# Nanobody substitutions at the interface with a Spo0A C-terminal domain

The target is a bacterial sporulation initiation factor Spo0A C-terminal domain-containing protein.

Target sequence: MNTEQLLRSLSATGNLKGFRYAVHMIELAEQDPTAVTKVTKYLYPETARHFNVSPSVVERNLRTVIHICWSRGNREFFDEVAGTRLTYQPTNGMFLDMAAAFLRRREA

Starting nanobody, numbered sequentially rather than by an antibody scheme: DVQLQASGGGSVQAGGSLRLSCVASQNISSLNSMGWYRQVPGSQRERVALIVDVYIRYAGSVEGRFTISRDNAKNSIYLQMNNLKPEDSAVYYCRANLGGDYWGQGTQVTVSS

This is the structural model for those sequences.
């Protein structure tokens, strides 16, 4: 399962503005697990530079993608990706971390 | 209103095999989360297998013996159960997320020593 398949299985669609931002940041976090400790200082600015938008646009549109995954979502699979039962919608950083960790587990 | 119809249970001796089927009353896709659960009287249901797209997860107690599969053309999932043990005896339920969360009525599996 790749990053795009993961997001679609969580009910995100490719027409969401933040879909490609989420893909980019999850792939960066998959390659470098410390990236999720530097969300504001690294992931948002790097993604903003890559897509020629502002960091606030990246943050806002990622939050929208996560909300859609949470509210439309396949909650059983969302909990499976998180590795635990979630009681609240994850923060941007938490979501990026759990998605990247899940994909690393699938590659091994 | 979605219905899930589970079948294929029965009695078998230890070491035997059974194949469970679950048919949905509407179309399924690879993005739908589906799975098998089992319950022994007096215990809570436990998940036996989960399938979402290419992702498959088994309970540790059945890994290597059970195989979940999906056939979207038949609106069905299956559970192939090999090398059955008496502790596998339970009512088996299919579960599907098809725009809502749905359960089948269950099918009894009984494994004799």
């Amino acid at each position: 399962m790749n990053t795009e398949q993961l997001l679609r299985s969580l009910s995100a669609t490719g027409n969401l503005k933040g879909f490609r931002y989420a893909v980019h940041m999850i792939e960066l976090a998959e390659q470098d697990p410390t990236a999720v400790t530097k969300v504001t200082k690294y992931l948002y600015p790097e993604t903003a530079r890559h897509f020629n938008v502002s960091p606030s646009v990246v943050e806002r549109n990622l939050r929208t993608v996560i909300h859609i995954c949470w509210s439309r979502g396949n909650r059983e699979f969302f909990d499976e990706v998180a590795g635990t039962r979630l009681t609240y919608q994850p923060t941007n950083g938490m979501f990026l971390d759990m998605a990247a960790a899940f994909l690393r587990r699938r590659e091994a | 209103d979605v219905q899930l119809q589970a079948s294929g249970g029965g009695s078998v001796q230890a070491g035997g095999s059974l194949r469970l089927s679950c048919v949905a009353s509407q179309n399924i896709s690879s993005l739908n989360s589906m799975g098998w659960y089992r319950q022994v009287p007096g215990s809570q249901r436990e998940r036996v297998a989960l399938i979402v797209d290419v992702y498959i997860r088994y309970a540790g107690s059945v890994e290597g013996r059970f195989t979940i599969s999906r056939d979207n053309a038949k609106n069905s999932i299956y559970l192939q159960m090999n090398n059955l043990k008496p502790e596998d005896s339970a009512v088996y339920y299919c579960r599907a997320n098809l725009g809502g969360d749905y359960w089948g009525q269950g099918t009894q599996v009984t494994v004799s020593s």

All structures and binding outcomes here are in silico predictions from a model, not measurements.

## The CDR loops around target Asn74 and Phe77

The first mutant has isoleucine in place of nanobody Val52 and threonine in place of Val54, and it underperforms the starting design by a wide margin in silico. These CDR2 valines lie against target Phe77 and Met1, respectively, whereas the mutant cannot be placed reliably. Added bulk at 52 or added polarity at 54 could be responsible.

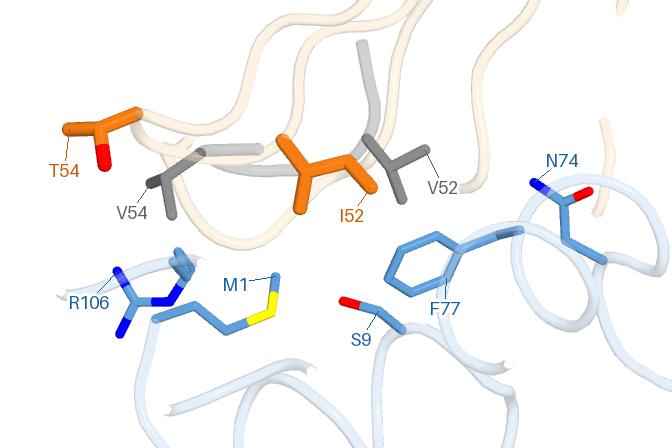
The Val52Ile and Val54Thr substitutions near target Met1 and Phe77, with old side chains gray, new ones orange and target residues blue. Throughout, dashed lines are the polar contacts of just the one model drawn; the text counts only contacts that most of the models share.

With arginine in place of Ser33 (CDR1) and glutamine in place of Asn97 (CDR3), predicted affinity is far lower. Ser33 only grazes target Asn74 and Glu76, as Asn97 does Gly73 and Asn74. Both replacements are longer and may crowd this region, but the mutant's binding mode is uncertain and neither can be singled out.

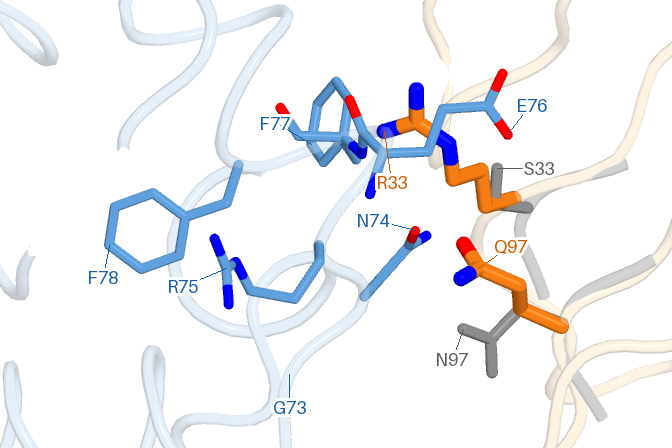
Ser33Arg and Asn97Gln, overlaid on the earlier design's pose, near target Gly73, Asn74, Glu76 and Phe77.

Alanine in place of Leu50 is predicted to diminish binding sharply. This CDR2 leucine rests against target Glu76 and Glu80, and no dependable complex emerges without it. A methyl group probably cannot cover the glutamates' aliphatic stems or support neighboring nanobody side chains.

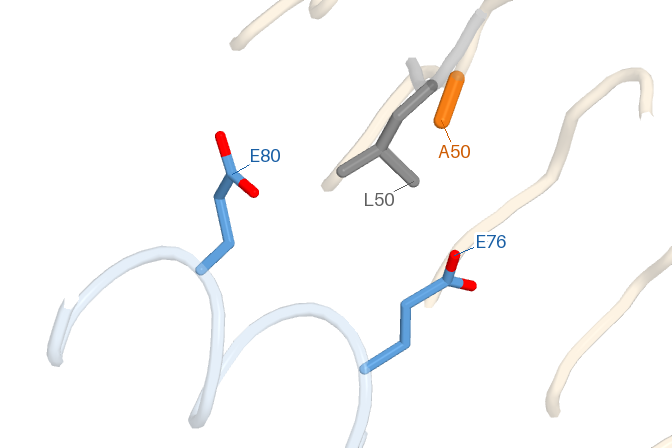
Leu50Ala, overlaid on the earlier design's pose, with target Glu76 and Glu80.

Histidine in place of Ser33, tested alone, also greatly underperforms in silico, leaving the starting design as the incumbent. Serine's light contact with target Asn74 and Glu76 gives way to an uncertain pose, suggesting too little room for an imidazole ring.

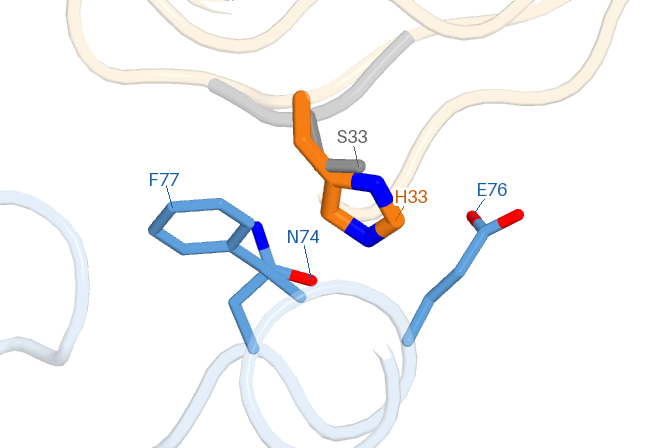
Ser33His, overlaid on the earlier design's pose, beside target Asn74, Glu76 and Phe77.

Aspartate in place of Val54, together with phenylalanine in place of Asn97, is predicted to boost binding greatly, and this mutant becomes the incumbent. Asp54 keeps valine's contact with target Met1 while adding a hydrogen bond to its backbone and a salt bridge to target Arg106. Phe97 settles against the target's Gly73–Asn74 loop, which asparagine only brushed. Both charge pairing and broader surface contact plausibly help, although their shares cannot be separated.

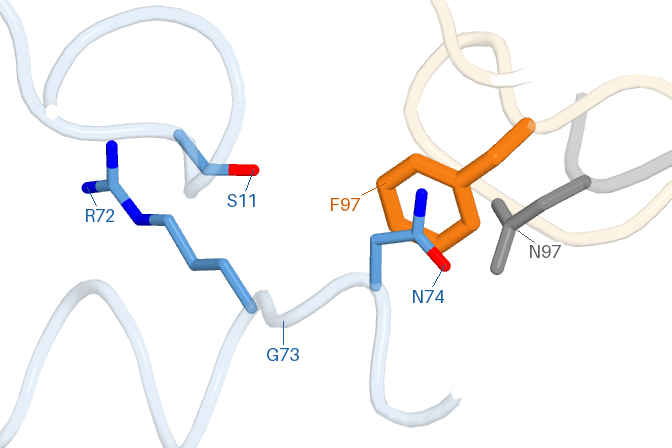
Asn97Phe beside target Arg72, Gly73 and Asn74.

## CDR3 opposite target Glu76

Predicted affinity falls steeply with tyrosine in place of Arg95. In the incumbent, this arginine lies along target Glu76 and forms a salt bridge with it. Tyrosine can donate a hydrogen bond but has no positive charge, and the mutant finds no well-defined orientation.

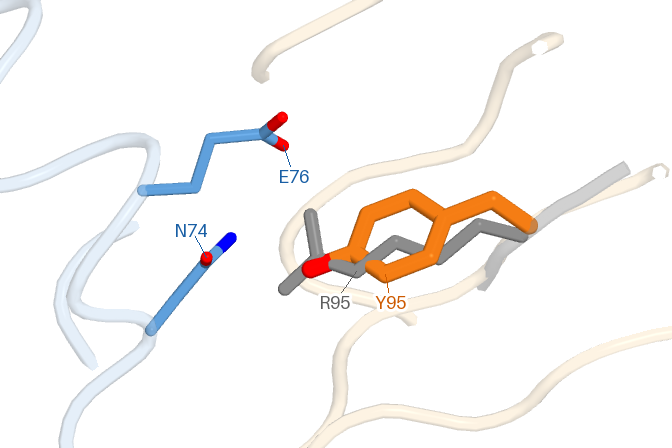
Arg95Tyr, overlaid on the earlier design's pose, with target Asn74 and Glu76.

Tryptophan in place of Arg95 likewise underperforms badly in silico. The model again offers no trustworthy complex, so a large ring system appears unable to compensate for the ion pair with target Glu76.

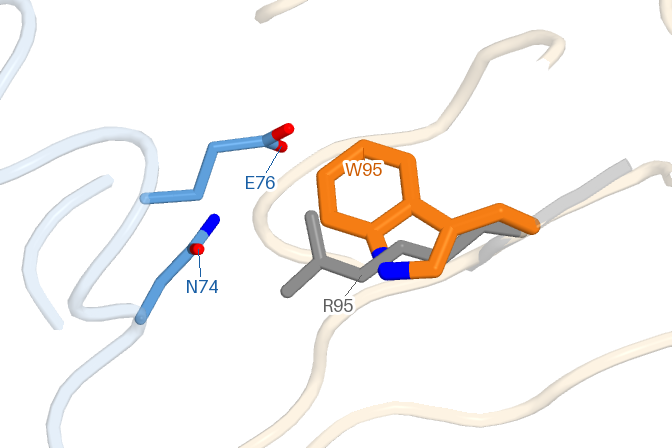
Arg95Trp, overlaid on the earlier design's pose, with target Asn74 and Glu76.

For glycine in place of Arg95, predicted affinity is again far lower. Nothing remains to reach target Glu76, and the pose is unresolved. Because both large and minimal replacements fare poorly, loss of the charged side chain is a likelier common cause than crowding.

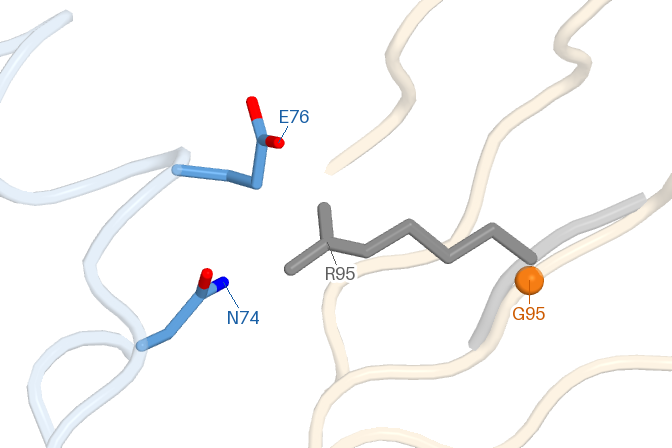
Arg95Gly near target Asn74 and Glu76.

## Packing by CDR2 and CDR3

Alanine in place of Val52 is predicted to diminish binding severely. The incumbent's valine touches both target Met1 and Phe77, while the mutant has no reliable placement. Alanine may underfill this hydrophobic site. Together with the earlier isoleucine double mutant, this tentatively suggests a narrow size preference.

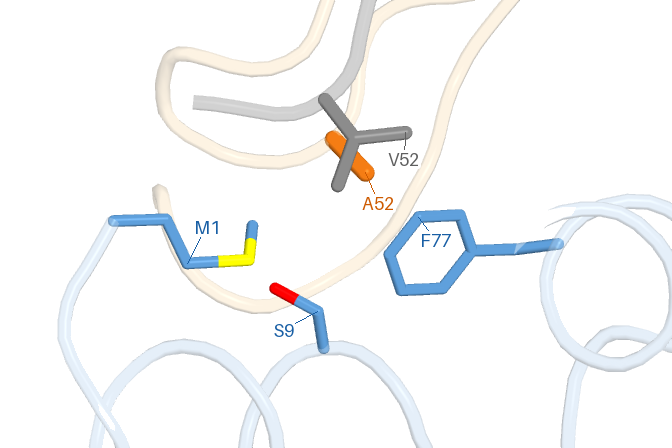
Val52Ala near target Met1, Ser9 and Phe77.

The mutant with threonine in place of Phe97 falls far below the incumbent in predicted affinity. Threonine retains contact with target Asn74 but loses Gly73. Glycine leaves the loop backbone exposed, and a broad, flat ring probably covers it better than a short side chain does.

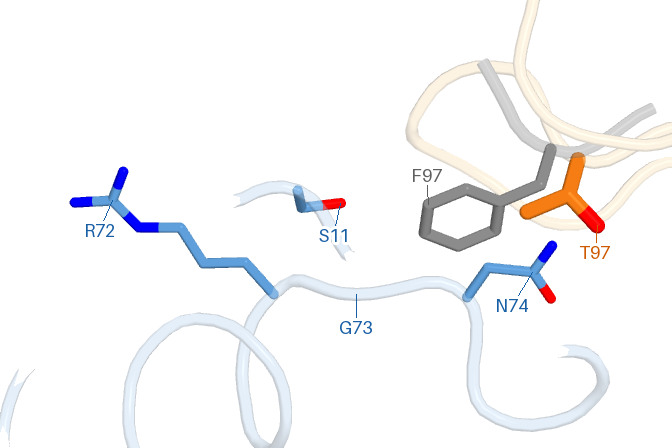
Phe97Thr beside target Arg72, Gly73 and Asn74.

Leucine in place of Tyr55 strongly underperforms in silico. This CDR2 tyrosine spans target Phe77, Glu80, Phe102 and Arg106 and hydrogen-bonds to Glu80, but leucine reaches only the phenylalanines. Nanobody Asp54 also loses its hold on target Met1, and Arg95 no longer lies along Glu76. New contacts from nanobody Ser33, Tyr37 and Asp53 apparently do not offset these losses.

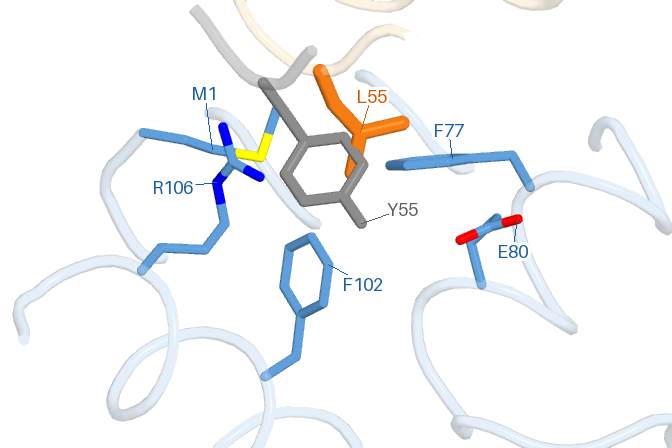
Tyr55Leu among target Phe77, Glu80, Phe102 and Arg106.

## CDR2 between target Met1 and Arg106

With phenylalanine in place of Asp54, predicted affinity is much lower. Aspartate hydrogen-bonds to the target's Met1 backbone and pairs with Arg106. A phenyl ring can make neither interaction, and the mutant's pose is uncertain.

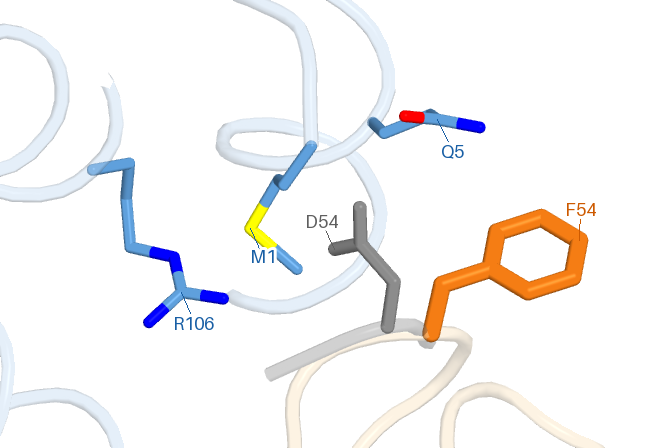
Asp54Phe near target Met1, Gln5 and Arg106.

Tyrosine in place of Asp54 is also predicted to diminish binding greatly. Despite the added hydroxyl, no credible arrangement replaces the contacts with target Met1 and Arg106. The site seems to prefer a compact carboxylate to an aromatic ring.

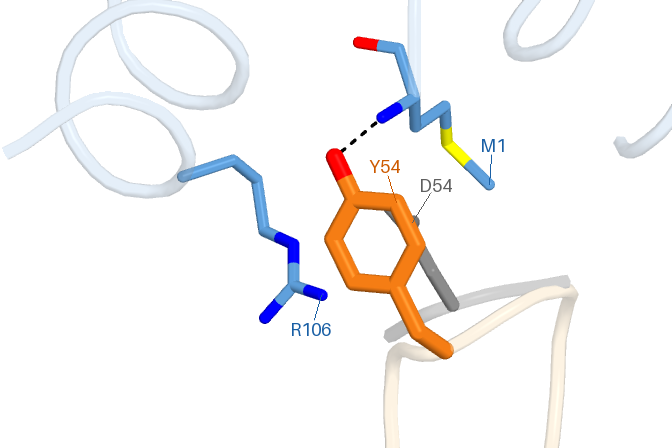
Asp54Tyr with target Met1 and Arg106.

## CDR1 beside target Asn74

Leucine in place of Ser33 underperforms the incumbent by a large margin in silico. Serine, which now hydrogen-bonds to target Asn74, is exchanged for nonpolar contact with Asn74 and Phe77, and nanobody Arg95 loses its packing against Glu76. As with histidine and arginine, the side chain may extend too far for this site.

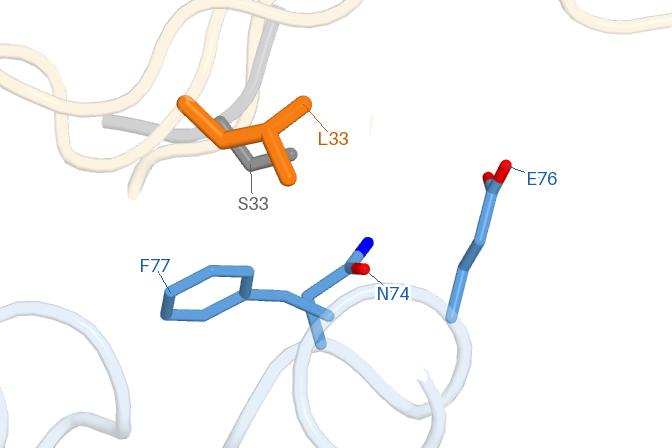
Ser33Leu beside target Asn74, Glu76 and Phe77.

Proline in place of Ser33 outperforms in silico and is carried forward with Asp54 and Phe97. Like leucine, it trades the hydrogen bond for contact with target Asn74 and Phe77, and Arg95 loses its packing against Glu76. The salt bridges from nanobody Asp54 to target Arg106 and from nanobody Arg57 to target Glu80 also disappear, so the contacts do not explain the gain. Proline's compact ring may fit better or stiffen CDR1.

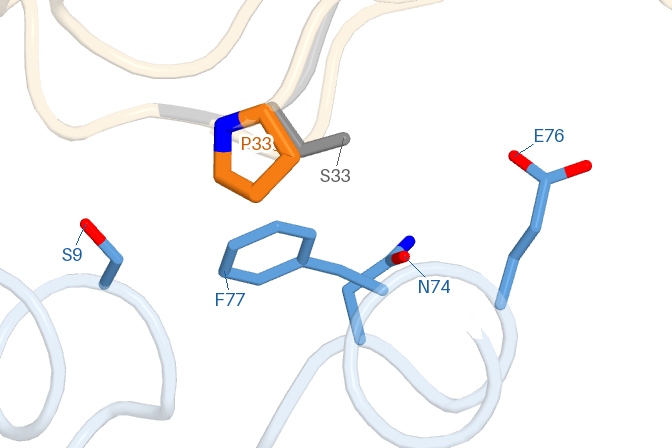
Ser33Pro beside target Asn74, Glu76 and Phe77.

## CDR2 against target Phe77 and Phe102

Predicted affinity is higher with phenylalanine in place of Tyr55, and this mutant becomes the incumbent. The hydrogen bond to target Glu80 is lost, but the ring stays against Phe77, Glu80 and Phe102 and regains Arg106. The Asp54 and Arg57 salt bridges return, and Asp54 adds a backbone hydrogen bond with Arg106, although nanobody Pro33 parts from target Phe77 and Leu50 from Glu80. The ring thus appears to matter more than the hydroxyl, whose removal may leave Glu80 freer to pair with Arg57.

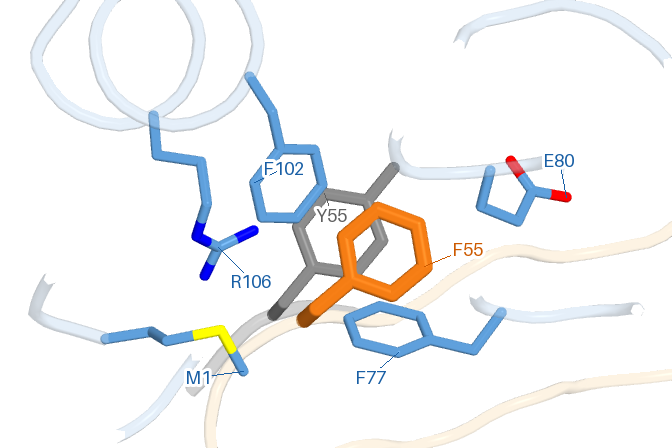
Tyr55Phe among target Phe77, Glu80, Phe102 and Arg106.

Leucine in place of Phe55 is predicted to diminish binding sharply. Of the ring's partners, only target Phe102 remains. Nanobody Asp54 loses its hydrogen bonds with target Met1 and Arg106, and nanobody Leu31 leaves Arg8. Hydrophobicity alone seems insufficient without an aromatic ring's breadth.

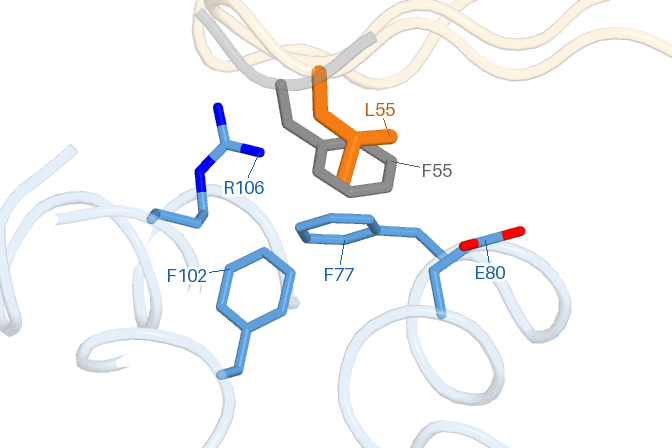
Phe55Leu among target Phe77, Glu80, Phe102 and Arg106.

Combining isoleucine in place of Phe55 with leucine in place of Phe97 gives far lower predicted affinity. The incumbent's rings cover the target's Phe77–Phe102 patch and its Arg72–Asn74 stretch, respectively, and the mutant cannot be positioned with confidence. This fits a preference for aromatics at both sites without isolating either.

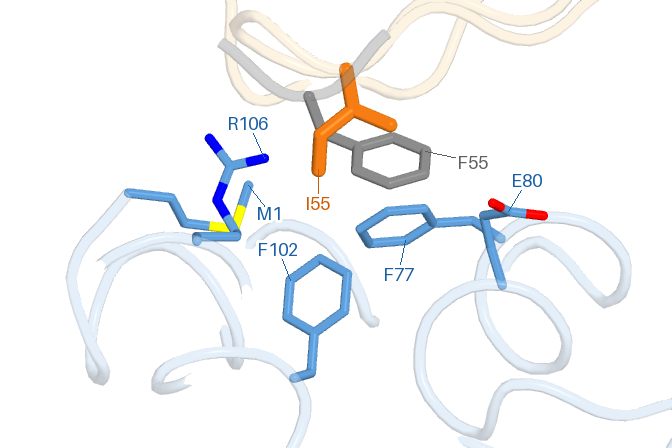
Phe55Ile among target Phe77, Glu80, Phe102 and Arg106.

## CDR1 along the target's N-terminal helix

A mutant with threonine in place of Leu31 and valine in place of Phe97 underperforms in silico, though less severely. Thr31 keeps leucine's contacts with target Gln5 and Arg8 and adds Ser9, including a backbone hydrogen bond. Val97 retains target Asn74 but loses Arg72 and Gly73. Reduced coverage at 97 is a plausible cause, and the separate effect of Thr31 is unknown.

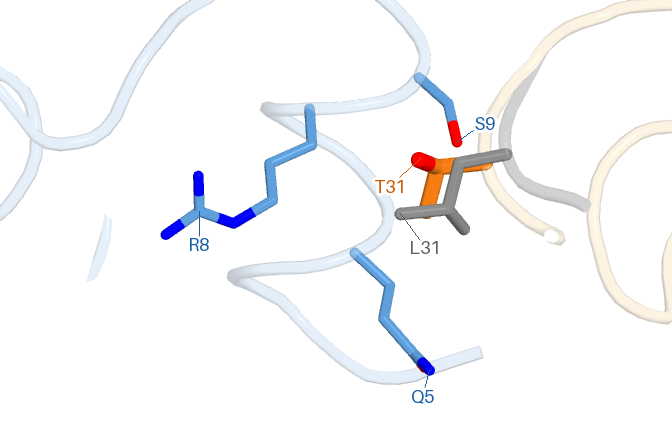
Leu31Thr beside target Gln5, Arg8 and Ser9.

## The interface as a whole

The best design overall carries Pro33, Asp54, Phe55 and Phe97. Its interface is modelled with confidence, and its predicted affinity is far higher than that of the starting nanobody.

Final nanobody: DVQLQASGGGSVQAGGSLRLSCVASQNISSLNPMGWYRQVPGSQRERVALIVDDFIRYAGSVEGRFTISRDNAKNSIYLQMNNLKPEDSAVYYCRAFLGGDYWGQGTQVTVSS

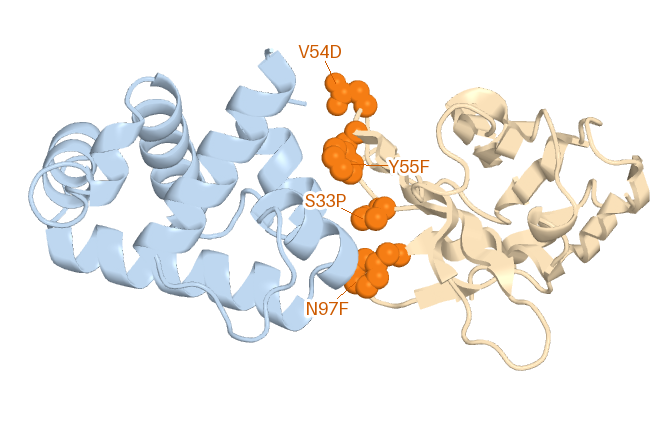
The final complex, with the target pale blue, the nanobody pale orange and side chains that differ from the start as orange spheres.

The predictions favor positive charge opposite the target's acidic helix face. Nanobody Arg95 pairs with target Glu76, and every replacement tried greatly lowers predicted affinity. Framework Arg47 bridges to Glu76 and Glu80, framework Tyr37 hydrogen-bonds to Glu76, and CDR2 Arg57 pairs with Glu80, although these positions remain untested. Across from target Met1 and Arg106, the preference is for a small acidic residue, Asp54.

The favored packing comes from phenylalanine at nanobody position 55, against target Phe77, Glu80, Phe102 and Arg106, and at 97, over Arg72, Gly73 and Asn74. Compact side chains suit the nearby sites, with Val52 against target Met1 and Phe77 and Pro33 beside Asn74. Leu31 meets the target's N-terminal helix, and Leu50 appears worth keeping even though it is not among the final contacts.

The predictions argue against removing the charge at nanobody position 95, shortening Leu50 or Val52 to alanine, placing long or bulky side chains at 33 or aromatic ones at 54, and exchanging the rings at 55 and 97 for smaller, nonaromatic groups.